Interface mutations in an antibody Fv designed against RelE

The target, the mRNA-degrading endonuclease RelE of the RelBE toxin-antitoxin system: MSEWDWELTDTARRDFDGLDEHARDRIASKLNEIVTDEWRDPPDHLEPLQGTPHQKLRVGPFRLGCRTDRTEHVLYVLRIRKRGGDAYRSDDD

The starting Fv: VH: QVQLVQSGAEVKKPGASVKVSCKASGYTFIYSFMHWVRQAPGQGLEWMGYIDLDWGRTSYHQNFKDRVTMTRDTSISTAYMELSRLRSDDTAVYYCARVGFRDGEGVRLDIWGQGTTVTVSS VL: DIVMSQSPSSLSASVGDRVTITCKSSQSVYDDLFLRNYLAWYQQKPGKSPKLLIYWASNRESGVPDRFSGSGSGTDFTLTISSLQPEDFATYYCQQDLNLITFGQGTKLEIK

Computed backbone of the complex, before any changes:
């Protein structure tokens, strides 16, 4: 099996950097668990957003928006938000 | 230049099966999902399901779950929809449509195939 | 399934009129992770495939004239054509894709 890695997009990096150290460690630990799992491919850990290549991952109070690239073996993290958290801090568009 | 080109019209008898093809060009096929939507004469649009073109995973609407199979052949950038045990009320135009992207996020059904007319009659 | 209800089912109007078509969903189509209302509008002319007009409730697809606009959030959405042109007489569908995909029943816009 080819090894998987995870990466943050620029937007997800800003989200991630805004978290405290405990939250960052928890999220990174879960992502590491997913990409090193010998039995399940990364999509098996994720909740699909039906009909799109985007998927969701829950890590405690946090929700991650994700997508996978099977060719490159990368799990991309697109967004990180706290459940019921501040949805108005986006610099998008 | 982005195109979805579907196979030609089909005439079938009740109880038969039909397999419609949808060939993609002008973009990276596996970075998308392919949806199938049908439209009976004089009626609205009815979603049938999708296939993840990279992983091959599918999701079907419950009305079709026991009769539809969606597949793809990545080597020729082609998606397929097969509908079995055809009935007269399966007479419709069948469309494929892709998920596009804007700013790295999926935008549903931005490009549609030309449609494939399937007529089911005795 | 999230049910999409369009209103009206058909509409007669003249060139130059302002037209409003509404779409109501049985559940919110807003995603608080991606901050999008997963609601799209399509135009379909007889014998043709549907054409995407509006995505994410209010974003106009490239090449779509600016007389088309979408608005709303949550469960209530509106497509507005600010000044009808002869080529705008068609059937219009709303569509949600937050949970699976469902289409509204369509609104047929005819010349009067």
């Amino acid at each position: 099996m080819s090894e998987w890695d995870w990466e943050l997009t620029d937007t997800a990096r800003r989200d991630f950097d805004g978290l405290d150290e405990h939250a960052r460690d928890r999220i990174a630990s879960k992502l590491n668990e997913i990409v090193t799992d010998e039995w399940r491919d990364p999509p098996d850990h994720l909740e699909p957003l039906q009909g799109t290549p985007h998927q969701k991952l829950r890590v405690g109070p946090f929700r991650l928006g994700c997508r996978t690239d099977r060719t490159e073996h990368v799990l991309y993290v697109l967004r990180i938000r706290k459940r019921g958290g501040d949805a108005y801090r986006s610099d998008d568009d | 230049q982005v195109q979805l080109v579907q196979s030609g019209a089909e005439v079938k008898k009740p109880g038969a099966s039909v397999k419609v093809s949808c060939k993609a060009s002008g973009y990276t096929f596996i970075y998308s999902f392919m949806h199938w939507v049908r439209q009976a004469p004089g009626q609205g649009l009815e979603w049938m399901g999708y296939i993840d073109l990279d992983w091959g995973r599918t999701s079907y609407h419950q009305n079709f779950k026991d009769r539809v199979t969606m597949t793809r052949d990545t080597s020729i950038s082609t998606a397929y929809m097969e509908l079995s045990r055809l009935r007269s009320d399966d007479t419709a135009v069948y469309y494929c449509a892709r998920v596009g992207f804007r700013d790295g996020e999926g935008v549903r059904l931005d490009i549609w195939g030309q449609g494939t007319t399937v007529t089911v009659s005795s | 399934d999230i049910v999409m209800s369009q209103s009206p089912s058909s509409l007669s109007a003249s060139v130059g009129d302002r037209v409003t078509i509404t779409c109501k969903s049985s559940q919110s189509v807003y995603d608080d992770l991606f901050l999008r209302n997963y609601l799209a509008w399509y135009q379909q002319k007889p014998g043709k495939s549907p054409k995407l007009l509006i995505y994410w409730a209010s974003n106009r697809e490239s090449g779509v004239p600016d007389r088309f606009s979408g608005s709303g959030s949550g469960t209530d959405f509106t497509l507005t054509i600010s000044s009808l042109q002869p080529e705008d007489f068609a059937t219009y569908y709303c569509q949600q894709d937050l949970n699976l995909i469902t289409f509204g029943q369509g609104t047929k816009l005819e010349i009067k």

The site centers on the RelE loop from Leu49 to His54. The heavy chain also reaches a patch around Trp4, Pro43 and Arg70, while the light chain covers strands bearing Leu78 and the basic Lys56, Arg63, Arg79 and Arg81. Binder residues are marked heavy or light, and unmarked residues belong to RelE. Numbering is sequential along each chain.

All structures and outcomes are computed, and none has been confirmed by experiment. Each variant is made from the best design so far, called the parent.

The first variant combines heavy p.Phe33Ser and light p.Leu98Asn. The phenylalanine rests on Gly51, Thr52 and Pro53, and the leucine grazes Leu49. The pair renders the binder less sticky toward RelE in the prediction. No reliable pose emerges, possibly because serine leaves the central loop uncovered.

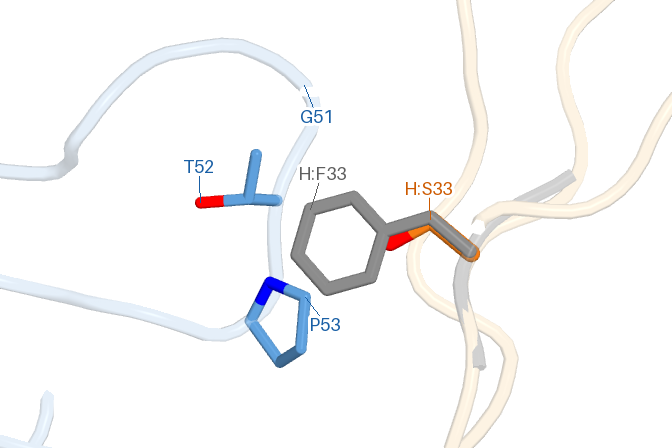
Heavy p.Phe33Ser, laid onto the parent's pose beside Gly51, Thr52 and Pro53, with the old side chain gray, the new one orange and target residues blue. Each close-up shows one of several predicted models, with close polar atoms joined by dashes; some don't hold up in repeat predictions, and the text doesn't count them.

Heavy p.Ser59Gln, heavy p.Gly104Gln and light p.Asp31Thr replace residues that respectively brush Gln50, hydrogen-bond through the backbone to His54 and form a salt bridge with Lys56. With these mutations, predicted affinity falls. The variant cannot be placed with confidence, though removing the charge opposite Lys56 may contribute.

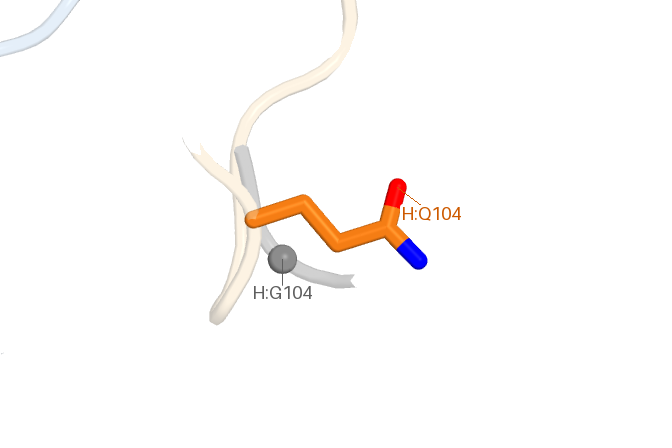
Heavy p.Gly104Gln, with no target residue near enough to draw.

Next come heavy p.Arg57Tyr, light p.Leu33Gln and light p.Tyr38Ser. The arginine meets Pro43 and pairs with Asp44, the leucine lies against Lys56, Arg63 and Arg81, and the tyrosine touches Leu49. The variant is modelled as neither clearly stronger nor weaker, so the parent stays. In a shifted pose, heavy Tyr57 and light Ser38 lack stable contacts, and the light Gln33 backbone bonds to Arg63. New heavy-chain contacts with Gly51 and Thr52 may offset the losses.

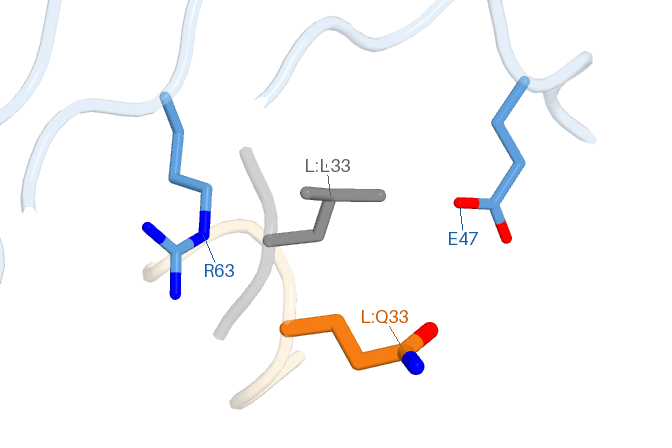
Light p.Leu33Gln near Glu47 and Arg63, with the parent laid onto the new pose.

Heavy p.His35Ser and heavy p.Trp55Glu replace a histidine bonded to the Gly51 backbone and a tryptophan that lies among Trp4, Asp41, Pro43 and Arg70 and bonds to Thr68. They are predicted to reduce affinity. No dependable pose results, but glutamate plausibly suits this patch poorly, lacking a broad ring and sharing the charge of Asp41.

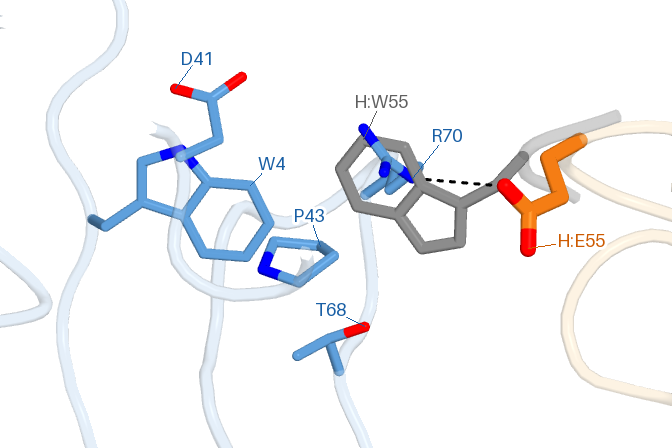
Heavy p.Trp55Glu with Trp4, Asp41, Pro43, Thr68 and Arg70.

Heavy p.Ile30Thr changes a residue that skims Thr71, and heavy p.Tyr50Thr removes a ring that covers Gly51 and hydrogen-bonds to Gln50. Computed engagement intensifies greatly, and this variant becomes the parent. Both threonines make only faint contact, but heavy Phe101 now reaches Arg67, light Leu33 reaches Arg79 and light Tyr38 reaches His54. Less bulk may let neighboring loops settle closer, although neither mutation is tested alone.

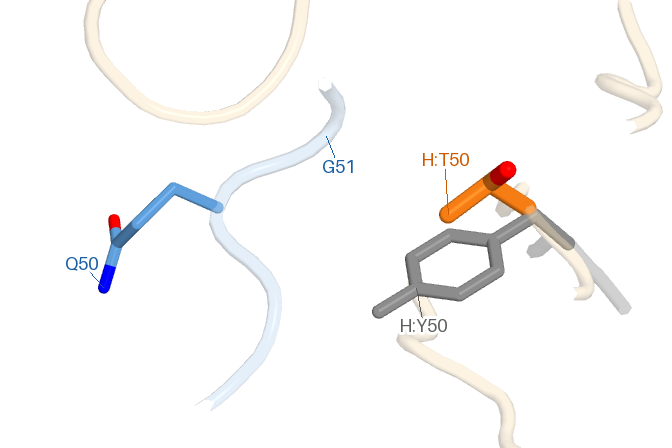
Heavy p.Tyr50Thr beside Gln50 and Gly51.

Light p.Phe34Glu is paired with light p.Leu100Met. The phenylalanine sits against His54, Gly65, Leu78 and Arg79, and the leucine bonds to Gln50 backbone to backbone. In the modelled complex, the variant binds far less favorably than the parent. Its pose is unresolved, and the cost of burying a carboxylate against Gly65 and Leu78 is one likely factor.

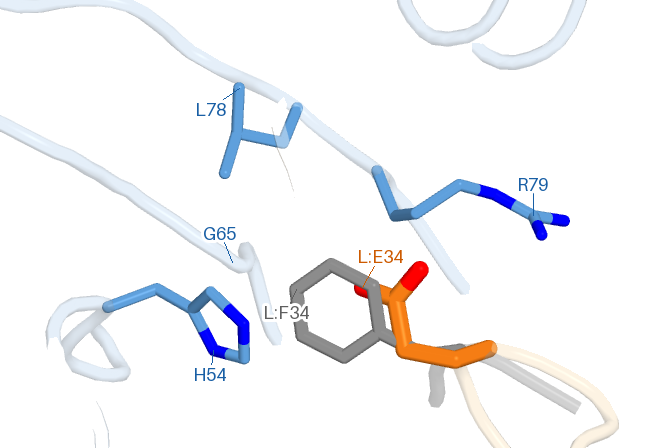
Light p.Phe34Glu, laid onto the parent's pose, with His54, Gly65, Leu78 and Arg79.

Light p.Phe34Glu recurs with heavy p.Asp54Ile and light p.Ile101Thr. The aspartate hydrogen-bonds to Arg70 while lying near the like-charged Asp69, and light Ile101 grazes Gly51. This set makes the binder much less sticky in the prediction. Again no trustworthy pose appears, which casts suspicion on the shared glutamate without isolating it.

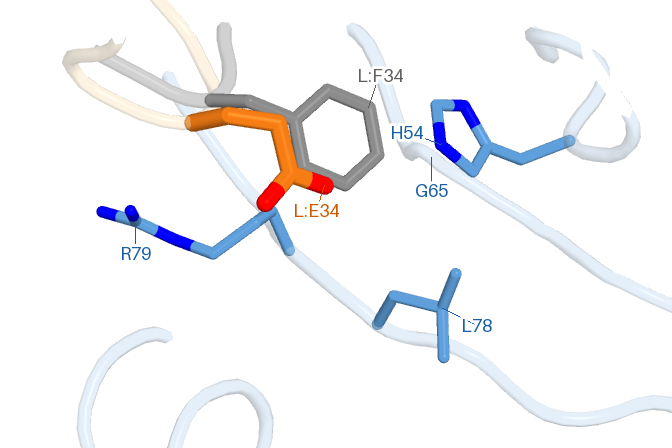
Light p.Phe34Glu of this variant, overlaid on the parent's pose at His54, Gly65, Leu78 and Arg79.

Heavy p.Phe33Ala, heavy p.Asp54Gln and heavy p.Val99Leu alter the ring over Leu49, Thr52 and Pro53, the partner of Arg70, and a valine on Pro53. Once they are introduced, predicted affinity falls steeply. The pose shifts: heavy Ala33 has no lasting contact, heavy Gln54 bonds to the Thr68 backbone, and heavy Leu99 stays on Pro53. Reduced loop coverage and the lost Arg70 bonds could both matter.

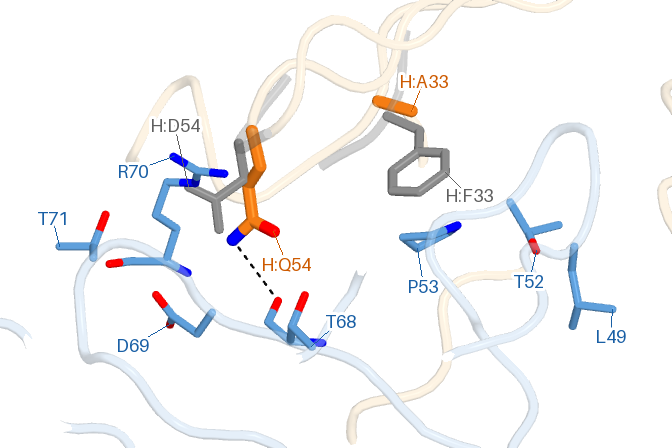
Heavy p.Asp54Gln and heavy p.Phe33Ala with Leu49, Thr52, Pro53 and Thr68 through Thr71.

Heavy p.Glu105Lys, light p.Phe34Trp and light p.Leu98Tyr replace a glutamate skimming His54, the ring against Gly65 and Leu78, and a leucine with no regular partner. The variant is the weaker predicted binder. Light Trp34 keeps His54, Leu78 and Arg79 but loses Gly65, and the other new residues make only glancing contact. The larger ring may fit less closely.

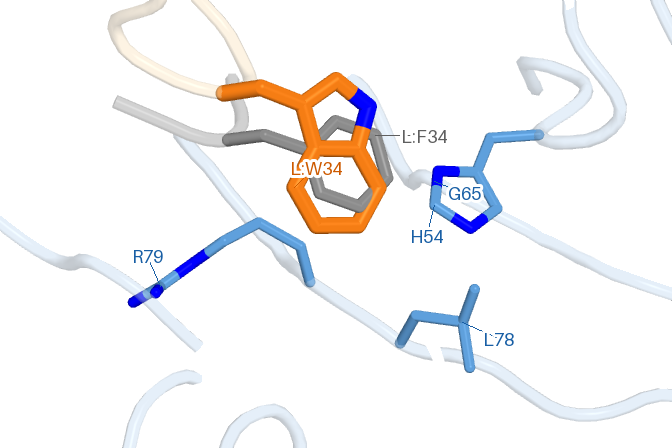
Light p.Phe34Trp with His54, Gly65, Leu78 and Arg79.

Heavy p.Phe33Asn, heavy p.Phe101Trp and light p.Asp97Asn come together. Both phenylalanines touch Pro53, the first also Leu49 and Thr52 and the second Arg67, while the aspartate brushes Thr52. The combination is predicted to enhance affinity and is carried forward. Heavy Asn33 keeps Pro53, heavy Trp101 keeps Pro53 and Arg67, and light Asn97 hydrogen-bonds to the Gly51 backbone. An amide can donate a hydrogen bond where a carboxylate cannot, which may explain part of the gain.

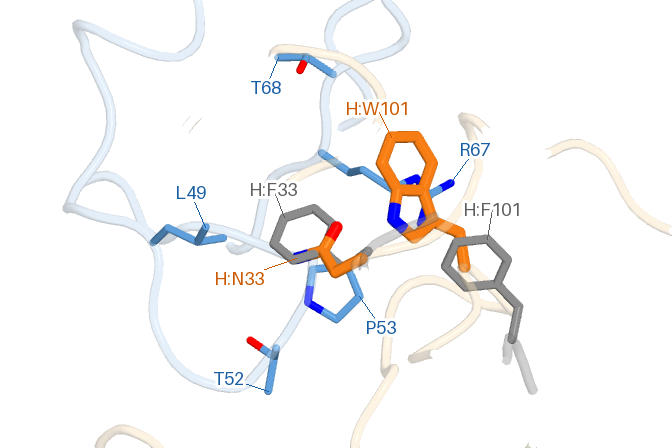
Heavy p.Phe33Asn and heavy p.Phe101Trp with Leu49, Thr52, Pro53, Arg67 and Thr68.

Heavy p.Asn33Phe and heavy p.Val99Pro change residues on Pro53, and light p.Leu100Gly changes one on Gln50. Modelled engagement wanes. The restored phenylalanine regains its contacts, but the proline scarcely reaches Pro53 and the glycine keeps only a backbone bond to Gln50. Thinner aliphatic packing on the loop is a possible cause.

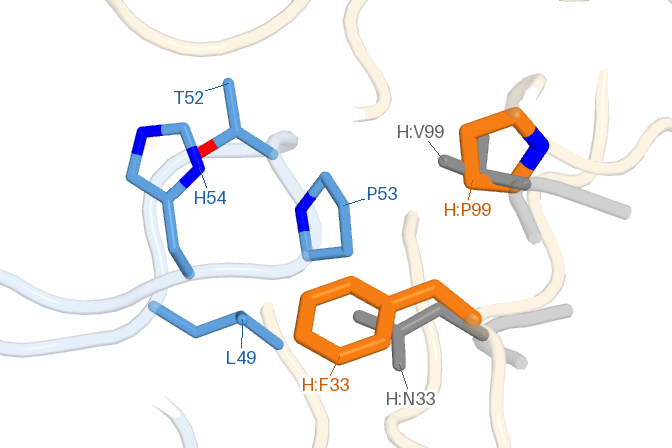
Heavy p.Asn33Phe and heavy p.Val99Pro with Leu49, Thr52, Pro53 and His54.

Heavy p.Gly104Phe is combined with light p.Arg36Gly. The glycine lies at the edge of His54, Arg67 and Leu78, and the arginine has no consistent target contact. The variant is computed to bind far less favorably than the parent. The new ring meets Thr11, Leu78 and Arg79, while heavy-chain contacts with Leu49, Thr68 and Asp41 are lost. Either the ring's placement or a more flexible light-chain loop could be responsible.

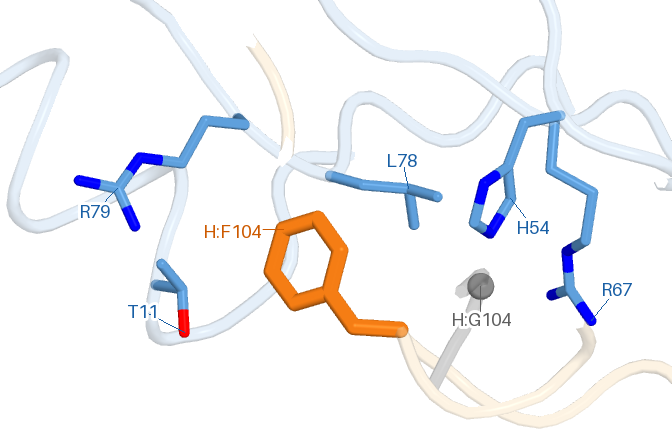
Heavy p.Gly104Phe with Thr11, His54, Arg67, Leu78 and Arg79.

Heavy p.Gly104Phe is next joined by heavy p.Thr58His and heavy p.Val99Ile, at positions grazing Leu49 and resting on Pro53, respectively. They render the modelled binder stickier, and it becomes the parent. Heavy Phe104 now lies against Thr9, Arg67, Tyr76 and Leu78, heavy Asp52 gains a salt bridge with Arg67, and the other mutated positions keep their partners. The ring probably suits this partly hydrophobic strand surface, but its two opposite outcomes suggest that the accompanying mutations matter.

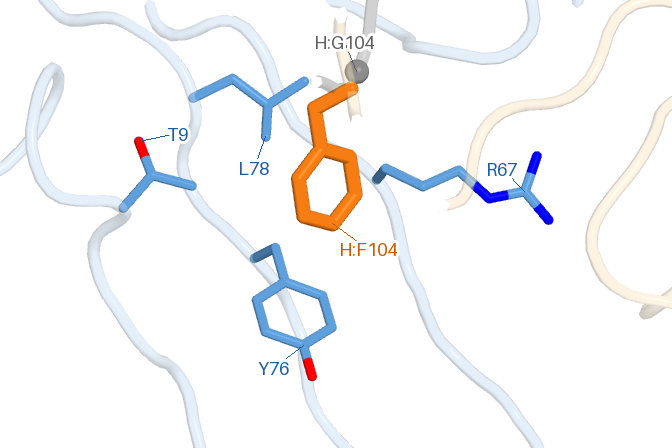
Heavy p.Gly104Phe with Thr9, Arg67, Tyr76 and Leu78.

Heavy p.Tyr31Arg, heavy p.Ile99Thr and light p.Tyr30Arg replace a tyrosine bonded to Asp69, the isoleucine on Pro53 and a tyrosine without a stable partner. With them, expected affinity drops sharply. Heavy Arg31 pairs with Asp69 and heavy Thr99 still touches Pro53, but the pose shifts and the Arg67 salt bridge disappears. Added positive charge near an arginine-rich site, or added polarity on Pro53, may outweigh the new ion pair.

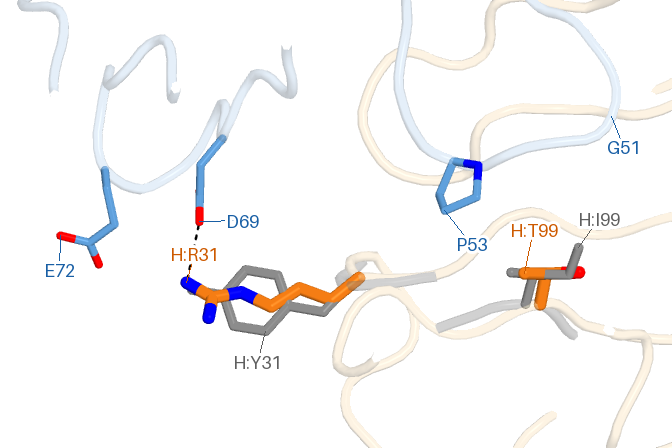
Heavy p.Tyr31Arg and heavy p.Ile99Thr with Gly51, Pro53, Asp69 and Glu72.

Heavy p.Phe104Tyr adds a hydroxyl to the ring on the strands, alongside light p.Tyr30Ala, at a position without steady contact, and light p.Leu98Lys, at one brushing Gln50. They are predicted to reduce affinity. Heavy Tyr104 keeps Leu78 and bonds through its backbone to His54 but leaves Thr9, Arg67 and Tyr76, suggesting that the hydroxyl is poorly accommodated.

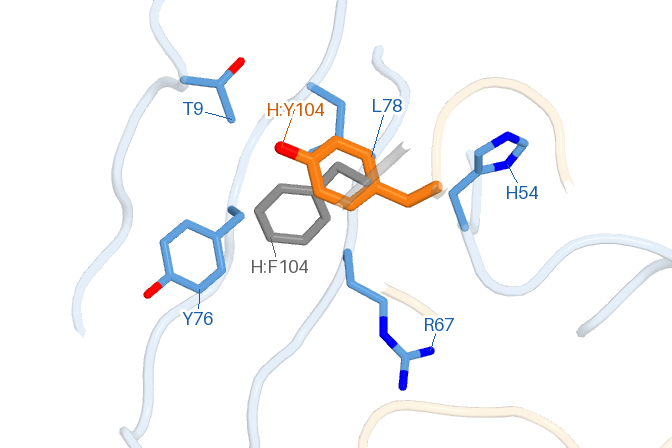
Heavy p.Phe104Tyr with Thr9, His54, Arg67, Tyr76 and Leu78.

Heavy p.His35Phe and light p.Asn99Tyr alter marginal contacts with Gly51 and Gln50, while heavy p.Trp55Phe replaces the indole bonded to Thr68. Computed engagement weakens. Heavy Phe35 settles on Gly51, and heavy Phe55 retains the tryptophan's packing partners but cannot hydrogen-bond to Thr68. That loss may contribute, along with the broken Arg67 salt bridge.

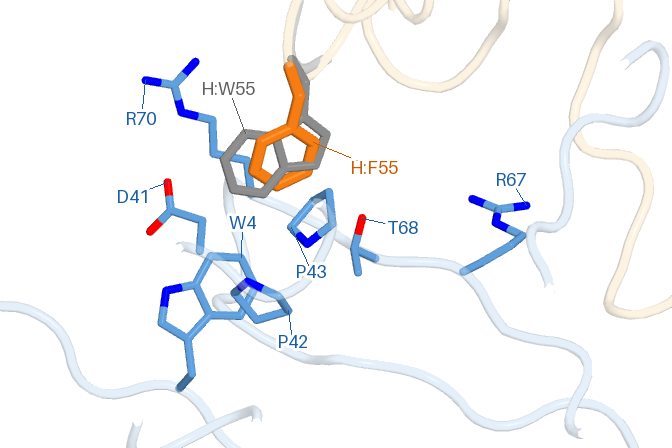
Heavy p.Trp55Phe with Trp4, Asp41, Pro42, Pro43, Arg67, Thr68 and Arg70.

Heavy p.Phe104Tyr returns with light p.Tyr38Arg, which replaces a ring touching Thr52 and hydrogen-bonding to His54. In the predicted complex, the variant binds less favorably than the parent. Heavy Tyr104 again packs against Leu78 alone, light Arg38 keeps only Thr52, and the Lys56 salt bridge is lost. The repeated loss of packing supports a preference for heavy Phe104, without proving it.

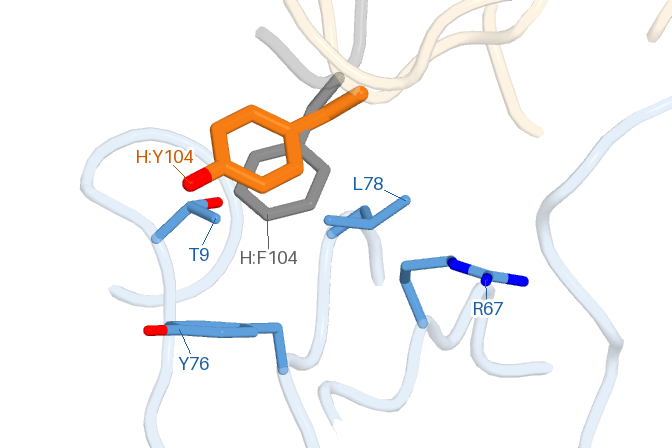
Heavy p.Phe104Tyr with Thr9, Arg67, Tyr76 and Leu78.

Heavy p.Trp101Tyr, light p.Phe34Ile and light p.Asn97Thr change the indole spanning Pro53, Arg67 and Asp69, the ring against Gly65 and Leu78, and the amide bonded to Gly51. They leave the binder far less sticky in the prediction. The tyrosine holds no stable contact, the isoleucine only skims His54, and the threonine only brushes Gly51 and Thr52. Loosening several anchors together probably accounts for the size of the effect.

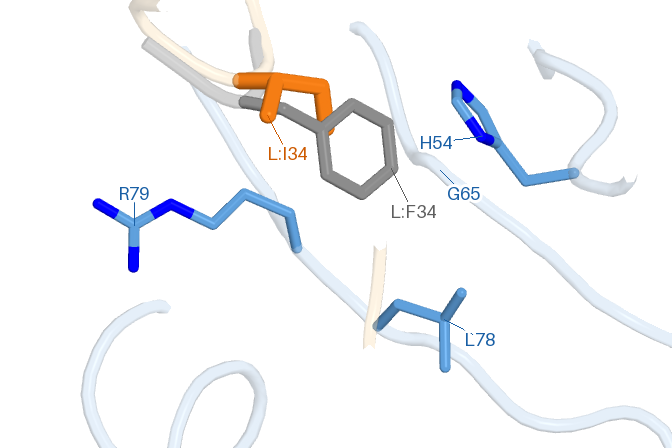
Light p.Phe34Ile with His54, Gly65, Leu78 and Arg79.

The best design overall is the last parent: VH: QVQLVQSGAEVKKPGASVKVSCKASGYTFTYSNMHWVRQAPGQGLEWMGTIDLDWGRHSYHQNFKDRVTMTRDTSISTAYMELSRLRSDDTAVYYCARIGWRDFEGVRLDIWGQGTTVTVSS VL: DIVMSQSPSSLSASVGDRVTITCKSSQSVYDDLFLRNYLAWYQQKPGKSPKLLIYWASNRESGVPDRFSGSGSGTDFTLTISSLQPEDFATYYCQQNLNLITFGQGTKLEIK

Its heavy chain carries p.Ile30Thr, p.Phe33Asn, p.Tyr50Thr, p.Thr58His, p.Val99Ile, p.Phe101Trp and p.Gly104Phe, and its light chain carries p.Asp97Asn. It is predicted to bind far better than the starting Fv, with a confidently modelled interface.

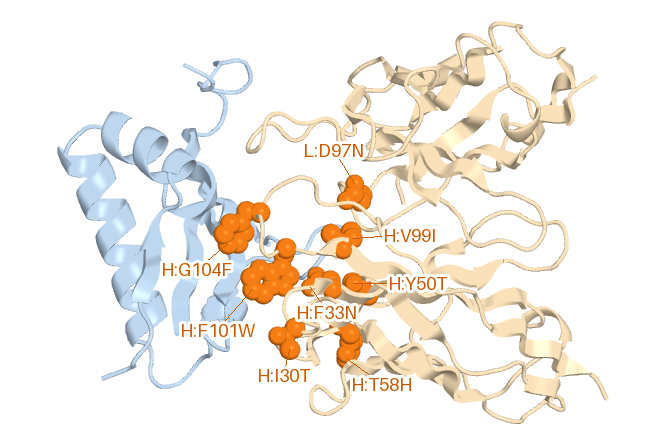
The final complex, with RelE pale blue, the binder pale orange and side chains that differ from the start as orange spheres.

Because every variant combines mutations, preferences at single positions remain inferences. The predictions favor aromatic anchors: heavy Trp55 between Trp4, Pro43 and Arg70, heavy Trp101 across Pro53 and Arg67, heavy Phe104 on Tyr76 and Leu78, and light Phe34 against Gly65 and Leu78. At the central loop they favor a compact heavy Thr50, an aliphatic heavy Ile99, and amides at heavy Asn33 and light Asn97. Acidic heavy Asp52, light Asp31 and light Asp32 complement Arg67, Lys56 and Arg63, respectively. They disfavor variants that put glutamate in place of an aromatic anchor, shrink heavy position 33 to alanine or serine, or add basic residues around this site. Even a swap between aromatic rings calls for caution, since ring size and hydrogen bonding both appear to matter.